How does a binder grip a site where small greasy side chains sit among long charged ones? It has to cover the former while leaving the latter with water or a polar partner. That is the problem posed by this helix-turn-helix domain-containing protein from Alphaproteobacteria, and the binder here is a nanobody. All structures and binding outcomes below come from computer prediction, with no measurement behind them.

Target sequence: MNIAEIFAANLRAVRVARGISQAKLANSAGLNTKYVGRLERGRQSPALTTVAAIADALSIEPAEFIAHDPSRVIKLASST

Starting nanobody: QVQLVESGGGLVQAGGSLRLSCAASGSDFIINIMGWYRQAPGKQRELVAVIFSGGSTVYADSVEGRSTISSDNAKNTVYLQLSSLKPEDTAVYYCNAKAESGSDTKDVTEYWGQGTQVTVSS

Structure prediction before any mutation:
């Protein structure tokens, strides 16, 4: 998997585990909803500033979104 | 709507095993994450194990190495095998599912089962 696909998979896993819509995530991160959709499908690589905005909105360190460790990122999202 | 039906709880001796089942039924939803949480008397509900639709699994540290979560995607059913059970595993075990709607908004809804009691005697 390339890094854009890793980011996409981690983002979707965290968002769904947190129980939030793409629209709500986009609003929290100051992003367009269709752009979040493209990111989650691996169709677009995020800028580093976009990764930072998403990580901040979800209270997860940016590095977690680019690590190929799906069990870890789901565990982080599933805890309080 | 999704409905969750749990089974397999009961009384077991320490060192024993149990298999919990949770079947999801309903329409027009894609279930992304299923699994179990547990709550012992006087404690907060805690994660036990979850399985993501891609097959990734997560276990709480307290049950890692003693539990296996698996799924039958054709039946929307997950199983939790608990082994080497200890008295501290005594709790109500709740099935949980997170489902993403098929709509453009991708809303996520969380569902809980009624719970099944697991009691481990010393």
């Amino acid at each position: 998997m390339n890094i854009a696909e890793i980011f996409a998979a981690n983002l979707r896993a965290v968002r769904v585990a947190r129980g939030i819509s793409q629209a709500k995530l986009a609003n929290s991160a100051g992003l367009n909803t269709k752009y979040v959709g493209r990111l989650e499908r691996g169709r677009q690589s995020p800028a580093l500033t976009t990764v930072a905005a998403i990580a901040d909105a979800l209270s997860i360190e940016p590095a977690e979104f680019i690590a190929h460790d799906p069990s870890r990122v789901i565990k982080l999202a599933s805890s309080t | 709507q999704v409905q969750l039906v749990e089974s397999g709880g009961g009384l077991v001796q320490a060192g024993g095993s149990l298999r919990l089942s949770c079947a999801a039924s309903g329409s027009d939803f894609i279930i992304n994450i299923m699994g179990w949480y547990r709550q012992a008397p006087g404690k907060q509900r805690e994660l036990v194990a979850v399985i993501f639709s891609g097959g990734s699994t997560v276990y709480a540290d307290s049950v890692e190495g003693r539990s296996t979560i698996s799924s039958d995607n054709a039946k929307n059913t997950v199983y939790l095998q608990l082994s080497s059970l200890k008295p501290e595993d005594t709790a109500v075990y709740y099935c949980n599912a997170k489902a993403e709607s098929g709509s453009d908004t991708k809303d996520v809804t969380e569902y809980w089962g009624q719970g099944t009691q697991v009691t481990v005697s010393s």

Numbering runs sequentially along each chain, not by an antibody scheme. Each design adds mutations to the best nanobody so far, called the parent sequence, and is compared with it.

What happens on changing serine 56 to lysine in CDR2 and valine 108 to phenylalanine in CDR3? Ser56 grazes target Pro70 and Ser71, while Val108 rests against target Val16, Gly19 and Ile20. Computed binding goes down, and no reliable placement emerges. The ring may be too bulky for that turn of the target, though the added charge could also matter.

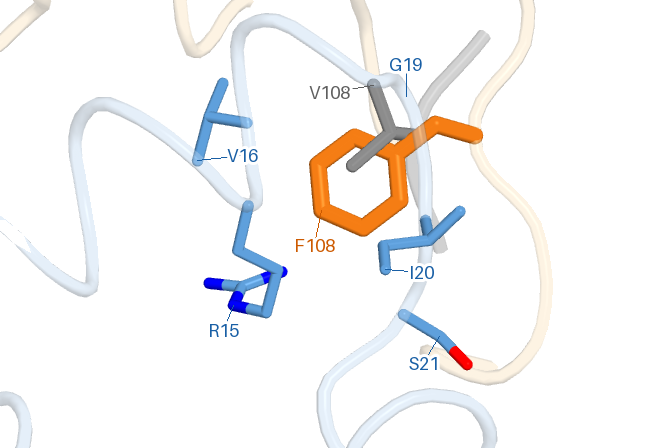
Valine 108 to phenylalanine near target Val16, Gly19 and Ile20, with the old side chain gray, the new one orange and target residues blue. In every panel, a dashed line is a polar contact in that particular model; the text follows the consensus of the predictions, so the two can differ.

How about glutamate 100 to arginine with serine 101 to alanine, both in CDR3? Glu100 forms salt bridges with target Arg12 and Arg15 but also lies near target Glu40; Ser101 has no lasting contact. The design ranks lower, and its pose is uncertain. Facing arginines with another positive charge probably turns attraction into repulsion.

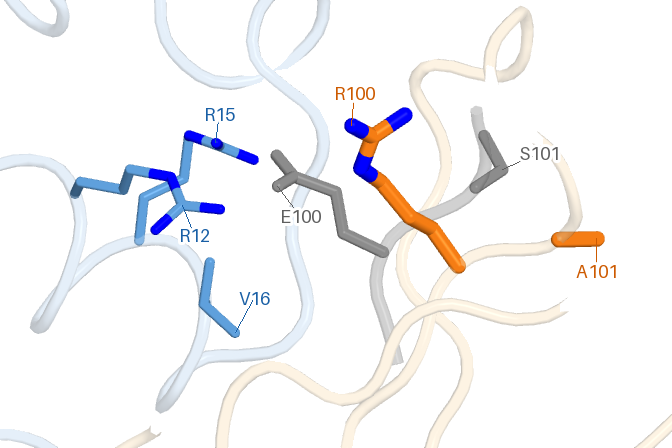
Glutamate 100 to arginine and serine 101 to alanine, overlaid on the parent's pose by target Arg12 and Arg15.

What follows from tyrosine 59 to tryptophan in CDR2 and valine 108 to asparagine? Tyr59 only brushes target Lys75, whereas Val108 covers the nonpolar patch around target Ile20. The pair is predicted to weaken binding and leaves no dependable pose. An amide may suit that patch poorly, since it would shed water without an obvious partner.

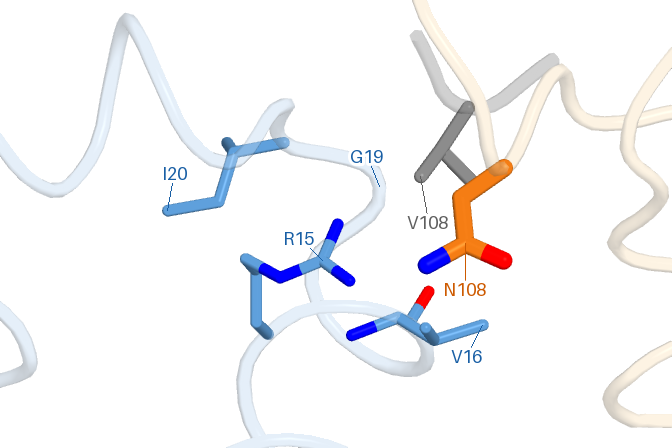
Valine 108 to asparagine, overlaid on the parent's pose by target Val16 and Ile20.

What do aspartate 28 to isoleucine in CDR1 and valine 58 to isoleucine in CDR2 do? Asp28 has no regular partner, and Val58 nestles against target Ser71, Ile74 and Lys75. The modelled interaction gets weaker, with the docking unresolved. Room at 58 may be tight, or the new greasy residue may disturb CDR1.

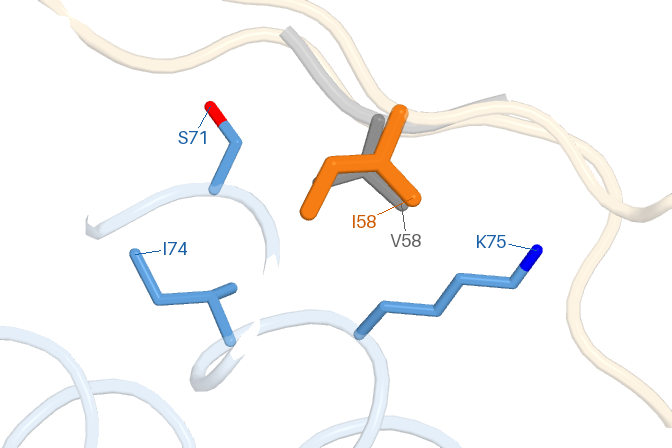
Valine 58 to isoleucine beside target Ser71, Ile74 and Lys75.

Now take asparagine 32 to leucine in CDR1 and threonine 105 to glutamine in CDR3: what results? Asn32 leans on target Val16, and Thr105 skims target Ser21 and Gln22. This design is predicted to bind more weakly and finds no convincing position. Leucine seems a natural neighbor for valine, so the contacts offer no explanation.

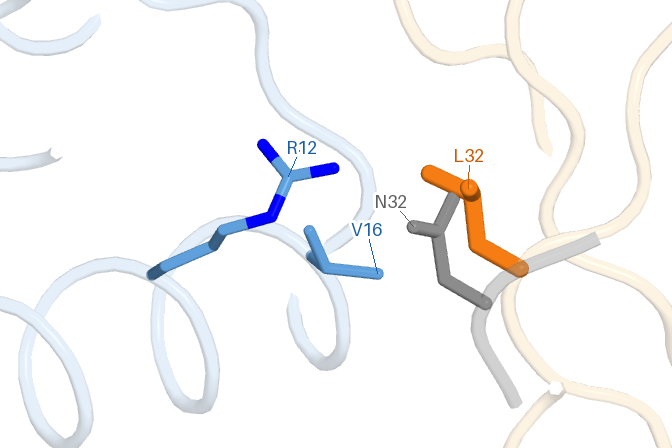
Asparagine 32 to leucine near target Arg12 and Val16.

How does isoleucine 33 to tryptophan in CDR1 fare alongside valine 108 to leucine? Ile33 lies on target Val16 and Ala17, and Val108 shares that valine. The design ranks lower, without a trustworthy pose. Both mutations add bulk around the same helix, so crowding by either is plausible.

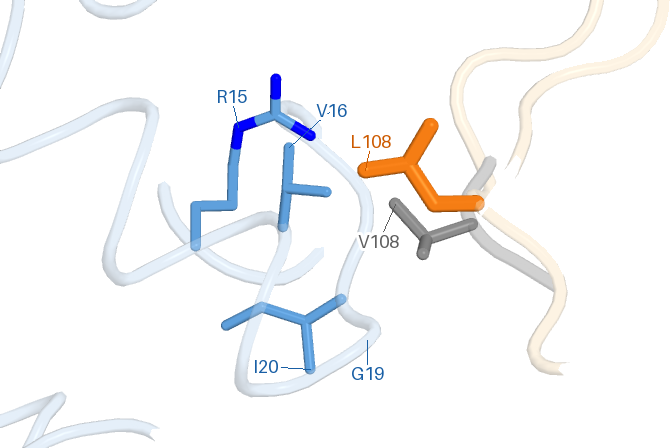
Valine 108 to leucine, overlaid on the parent's pose by target Val16, Gly19 and Ile20.

What if asparagine 32 to proline accompanies tyrosine 59 to tryptophan? The old residues meet target Val16 and, faintly, target Lys75. Computed binding stays about level, so the parent sequence stands. Pro32 and Trp59 reproduce those contacts. Since tryptophan is tolerated here, Asn108 becomes the likelier cause of the earlier loss with Trp59.

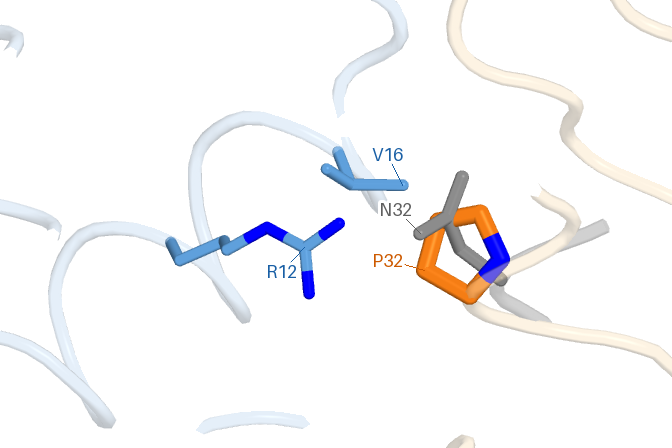
Asparagine 32 to proline near target Arg12 and Val16.

What comes of isoleucine 30 to serine in CDR1 and aspartate 104 to glutamate in CDR3? Neither old residue touches the target consistently. The design ranks about the same and is not kept. Ser30 stays clear and Glu104 just reaches target Gln22, so both probably lie too far out to matter.

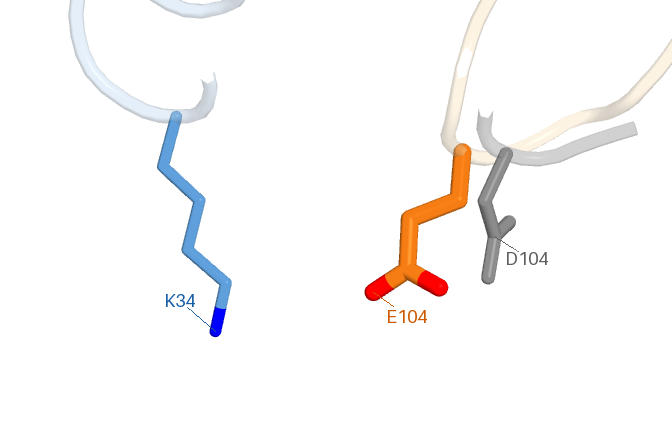
Aspartate 104 to glutamate, shown with target Lys34.

And valine 58 to phenylalanine with lysine 106 to serine in CDR3? Val58 sits against target Ser71, Ile74 and Lys75; Lys106 lies along target Gln22 and hydrogen-bonds through its backbone to target Arg15. Predicted binding weakens, and the placement becomes unreliable. Serine could keep a backbone bond, which casts more suspicion on the large ring at 58.

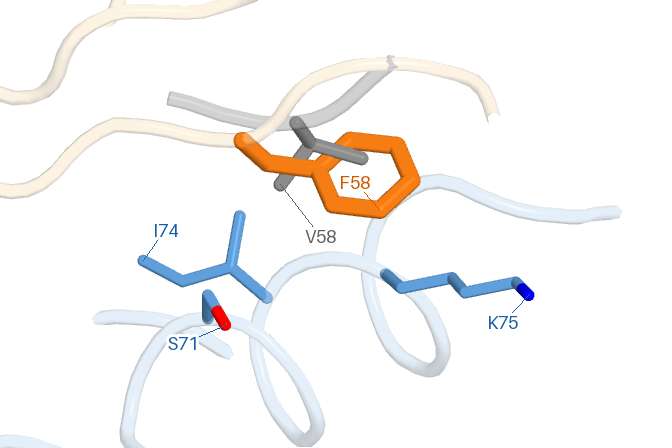
Valine 58 to phenylalanine beside target Ser71, Ile74 and Lys75.

What is the effect of isoleucine 33 to tyrosine with lysine 106 to asparagine? Ile33 covers target Val16 and Ala17, while Lys106 engages target Arg15 and Gln22. Computed binding goes up sharply, and this design becomes the parent sequence. Tyr33 keeps Ala17 and reaches target Ser78 with a hydrogen bond, and Asn106 hydrogen-bonds to Gln22. Elsewhere, binder Phe52 gains contact with Val16, and binder Lys98 bonds to the backbone of Ala17. Tyrosine may help by bridging the target's two helical stretches, though the mutations are not tested apart.

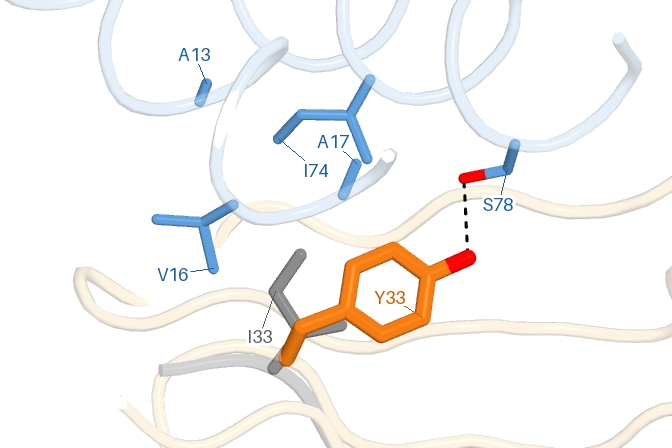
Isoleucine 33 to tyrosine among target Val16, Ala17, Ile74 and Ser78.

Where do tyrosine 33 to leucine and tyrosine 59 to phenylalanine lead? Tyr33 spans target Ala17 and Ser78, and the backbone of Tyr59 now bonds to target Lys75. The modelled interaction gets much weaker. Leu33 retains only Ala17, and Phe59 scarcely meets Lys75. Leucine lacks both the reach and the hydroxyl for Ser78, a likely cost, although the lost bond at 59 may contribute.

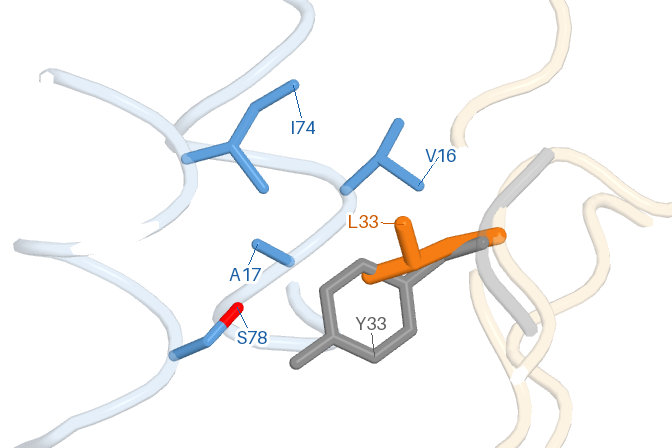
Tyrosine 33 to leucine near target Ala17 and Ser78.

What about lysine 98 to isoleucine and valine 108 to methionine, both in CDR3? Lys98 lies across target Val16 and Ala17, bonding to the latter's backbone, and Val108 contacts target Gly19 and Ile20. The design ranks far lower, with no settled pose. Isoleucine cannot supply lysine's side-chain hydrogen bond, and methionine may be too long.

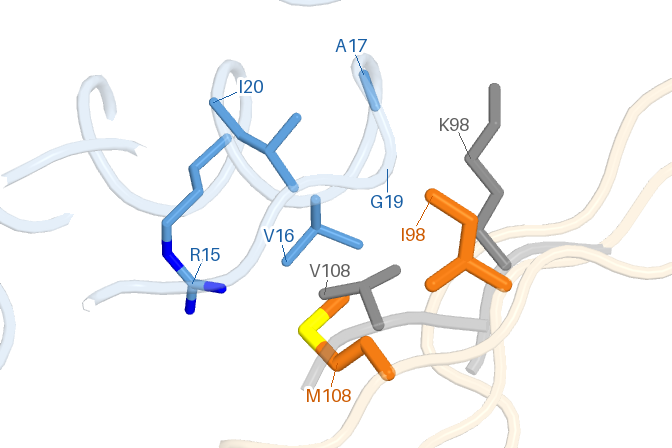
Lysine 98 to isoleucine and valine 108 to methionine, overlaid on the parent's pose by target Ala17 and Ile20.

How does the nanobody respond to glutamate 100 to valine and valine 108 to glutamine? Glu100 pairs with target Arg12 and Arg15, while Val108 sits on target Gly19 and Ile20. Computed binding drops steeply and the docking is undetermined. The mutations probably mismatch both spots, putting a greasy group by the charges and a polar one on the nonpolar patch.

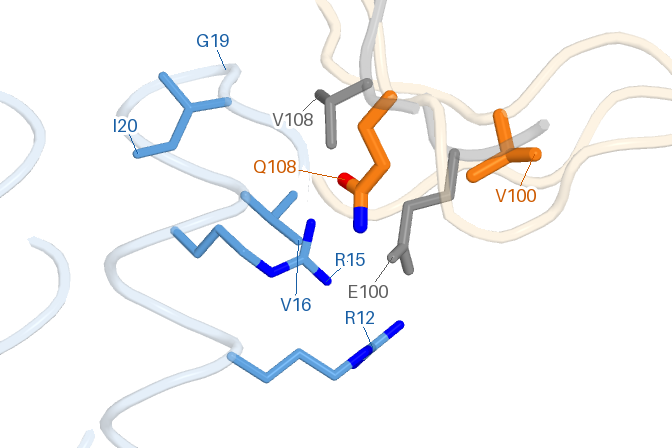
Glutamate 100 to valine and valine 108 to glutamine, overlaid on the parent's pose by target Arg12, Arg15 and Ile20.

What changes with valine 58 to serine and, in CDR3, aspartate 107 to glutamine? Val58 contacts target Ser71, Ile74 and Lys75, and Asp107 grazes target Ser21. Predicted binding hardly moves, and the parent sequence stays. Ser58 keeps the same neighbors and bonds to the backbone of Ser71, binder Val50 gains contact with Ile74, and Gln107 remains marginal. Small size may matter more than greasiness at 58.

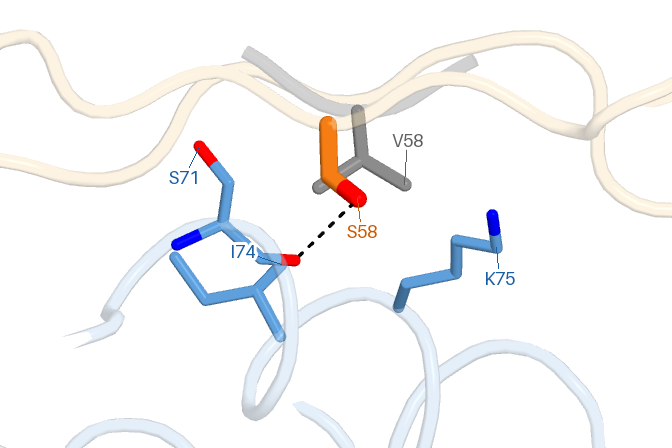
Valine 58 to serine beside target Ser71, Ile74 and Lys75.

Consider phenylalanine 52 to leucine and tyrosine 59 to glutamine in CDR2: how do they compare? Phe52 covers target Ala13, Val16 and Ile74, and Tyr59 bonds through its backbone to target Lys75. The design is predicted to bind more weakly. Gln59 preserves that bond, but Leu52 loses Val16, even as binder Lys98 picks up target Gly19. The smaller side chain at 52 probably covers too little.

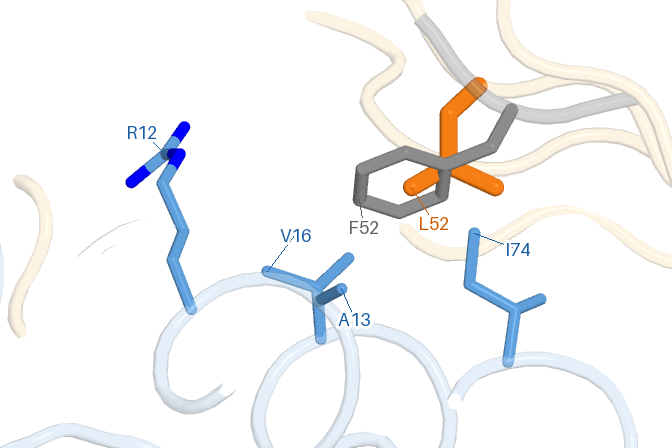
Phenylalanine 52 to leucine near target Ala13, Val16 and Ile74.

What do asparagine 106 to tyrosine and valine 108 to asparagine bring? Asn106 hydrogen-bonds to target Gln22, and Val108 rests on target Gly19 and Ile20. The modelled interaction weakens greatly, leaving no credible pose. Asn108 again accompanies a loss, though a ring at 106 could also crowd the loop.

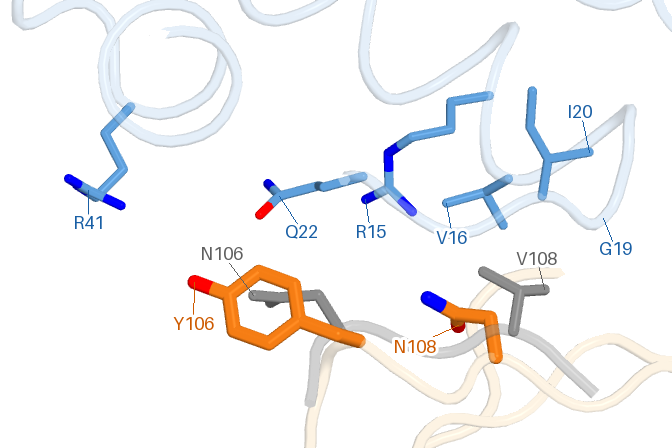
Asparagine 106 to tyrosine and valine 108 to asparagine, overlaid on the parent's pose by target Ile20 and Gln22.

What happens with threonine 57 to proline in CDR2 and lysine 98 to phenylalanine? The backbone of Thr57 bonds to target Ser71, while Lys98 bonds to the backbone of target Ala17. This design ranks much lower and cannot be placed with confidence. Either mutation might be responsible, since proline lacks a backbone NH and phenylalanine has no polar tip.

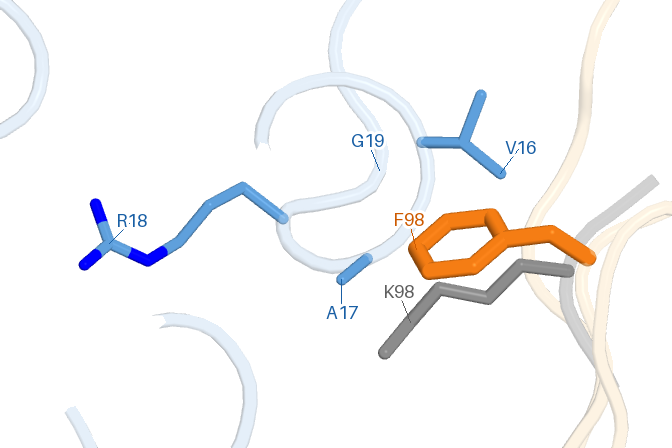
Lysine 98 to phenylalanine, overlaid on the parent's pose by target Val16, Ala17 and Gly19.

How do asparagine 32 to leucine and phenylalanine 52 to valine work out? Both old residues touch target Val16, and Phe52 also reaches target Ala13 and Ile74. Computed binding falls a long way, and the pose is unclear. Valine is probably too short to replace the ring, but Leu32 has appeared in a losing design before.

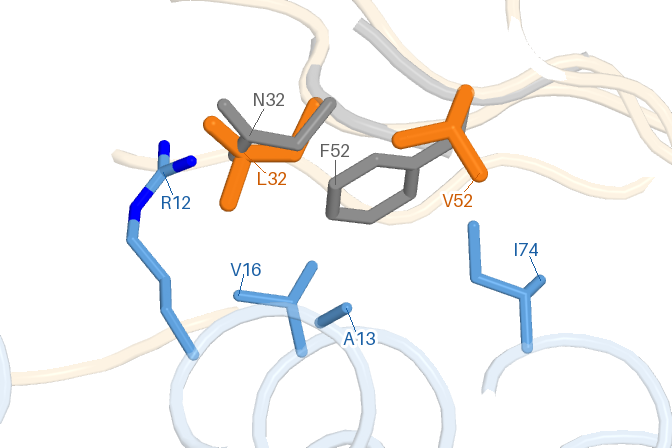
Asparagine 32 to leucine and phenylalanine 52 to valine, overlaid on the parent's pose by target Val16 and Ile74.

What results from threonine 57 to proline with asparagine 106 to glycine? Thr57 hydrogen-bonds to target Ser71, and Asn106 to target Gln22. The pair is predicted to strengthen binding and is carried forward. Pro57 only skims Ser71, but the backbone of Gly106 bonds to target Arg15 and to the backbone of Gln22, and binder Lys98 gains target Gly19. Glycine's flexibility may let the loop settle closer, while proline may stiffen CDR2; their shares are unknown. Tolerance of Pro57 also points to Phe98 as the earlier problem.

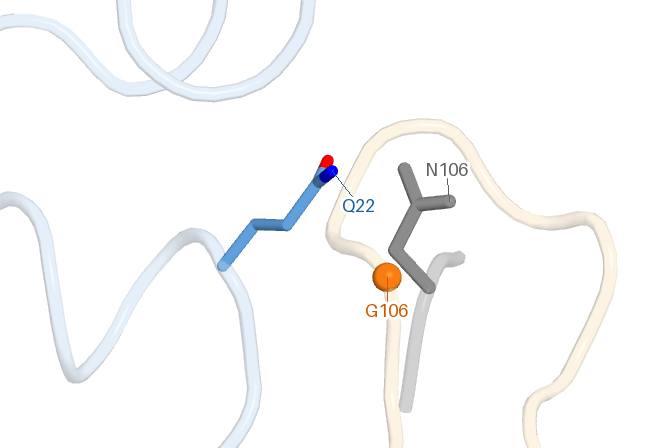
Asparagine 106 to glycine beside target Gln22.

That design is the best overall, carrying isoleucine 33 to tyrosine, threonine 57 to proline and lysine 106 to glycine. It ranks far above the start, although its predicted interface is only moderately confident.

Final nanobody: QVQLVESGGGLVQAGGSLRLSCAASGSDFIINYMGWYRQAPGKQRELVAVIFSGGSPVYADSVEGRSTISSDNAKNTVYLQLSSLKPEDTAVYYCNAKAESGSDTGDVTEYWGQGTQVTVSS

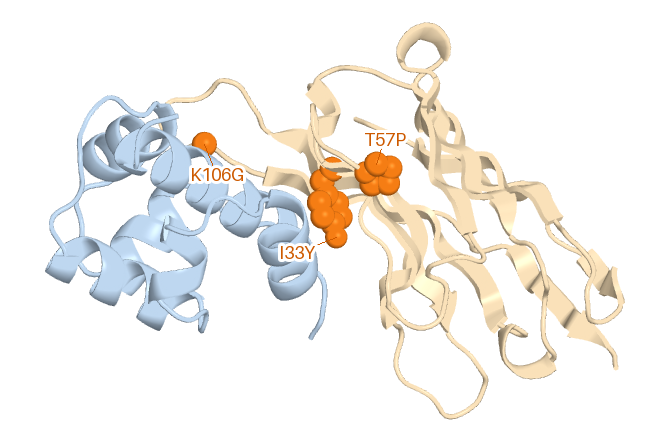
The final complex, with the target pale blue, the binder pale orange and side chains that differ from the start as orange spheres.

So what does this target want? The predictions favor a tyrosine at binder position 33, linking target Ala17 and Ser78, and a phenylalanine at 52, covering target Ala13, Val16 and Ile74. They favor lysine at 98 for the backbone of target Ala17, valine at 108 for target Val16, Gly19 and Ile20, and a small residue at 58. Acids face the target's positive charges, with binder Glu100 at Arg12 and Arg15 and framework Asp61 at Lys75. At 106, glycine offers backbone hydrogen bonds to target Arg15 and Gln22.

The predictions disfavor extra bulk at 58 or 108, an amide at 108, a smaller side chain at 52, leucine at 32, and loss of the native charge at 98 or 100. Because every design changes two positions, each of these preferences remains an inference.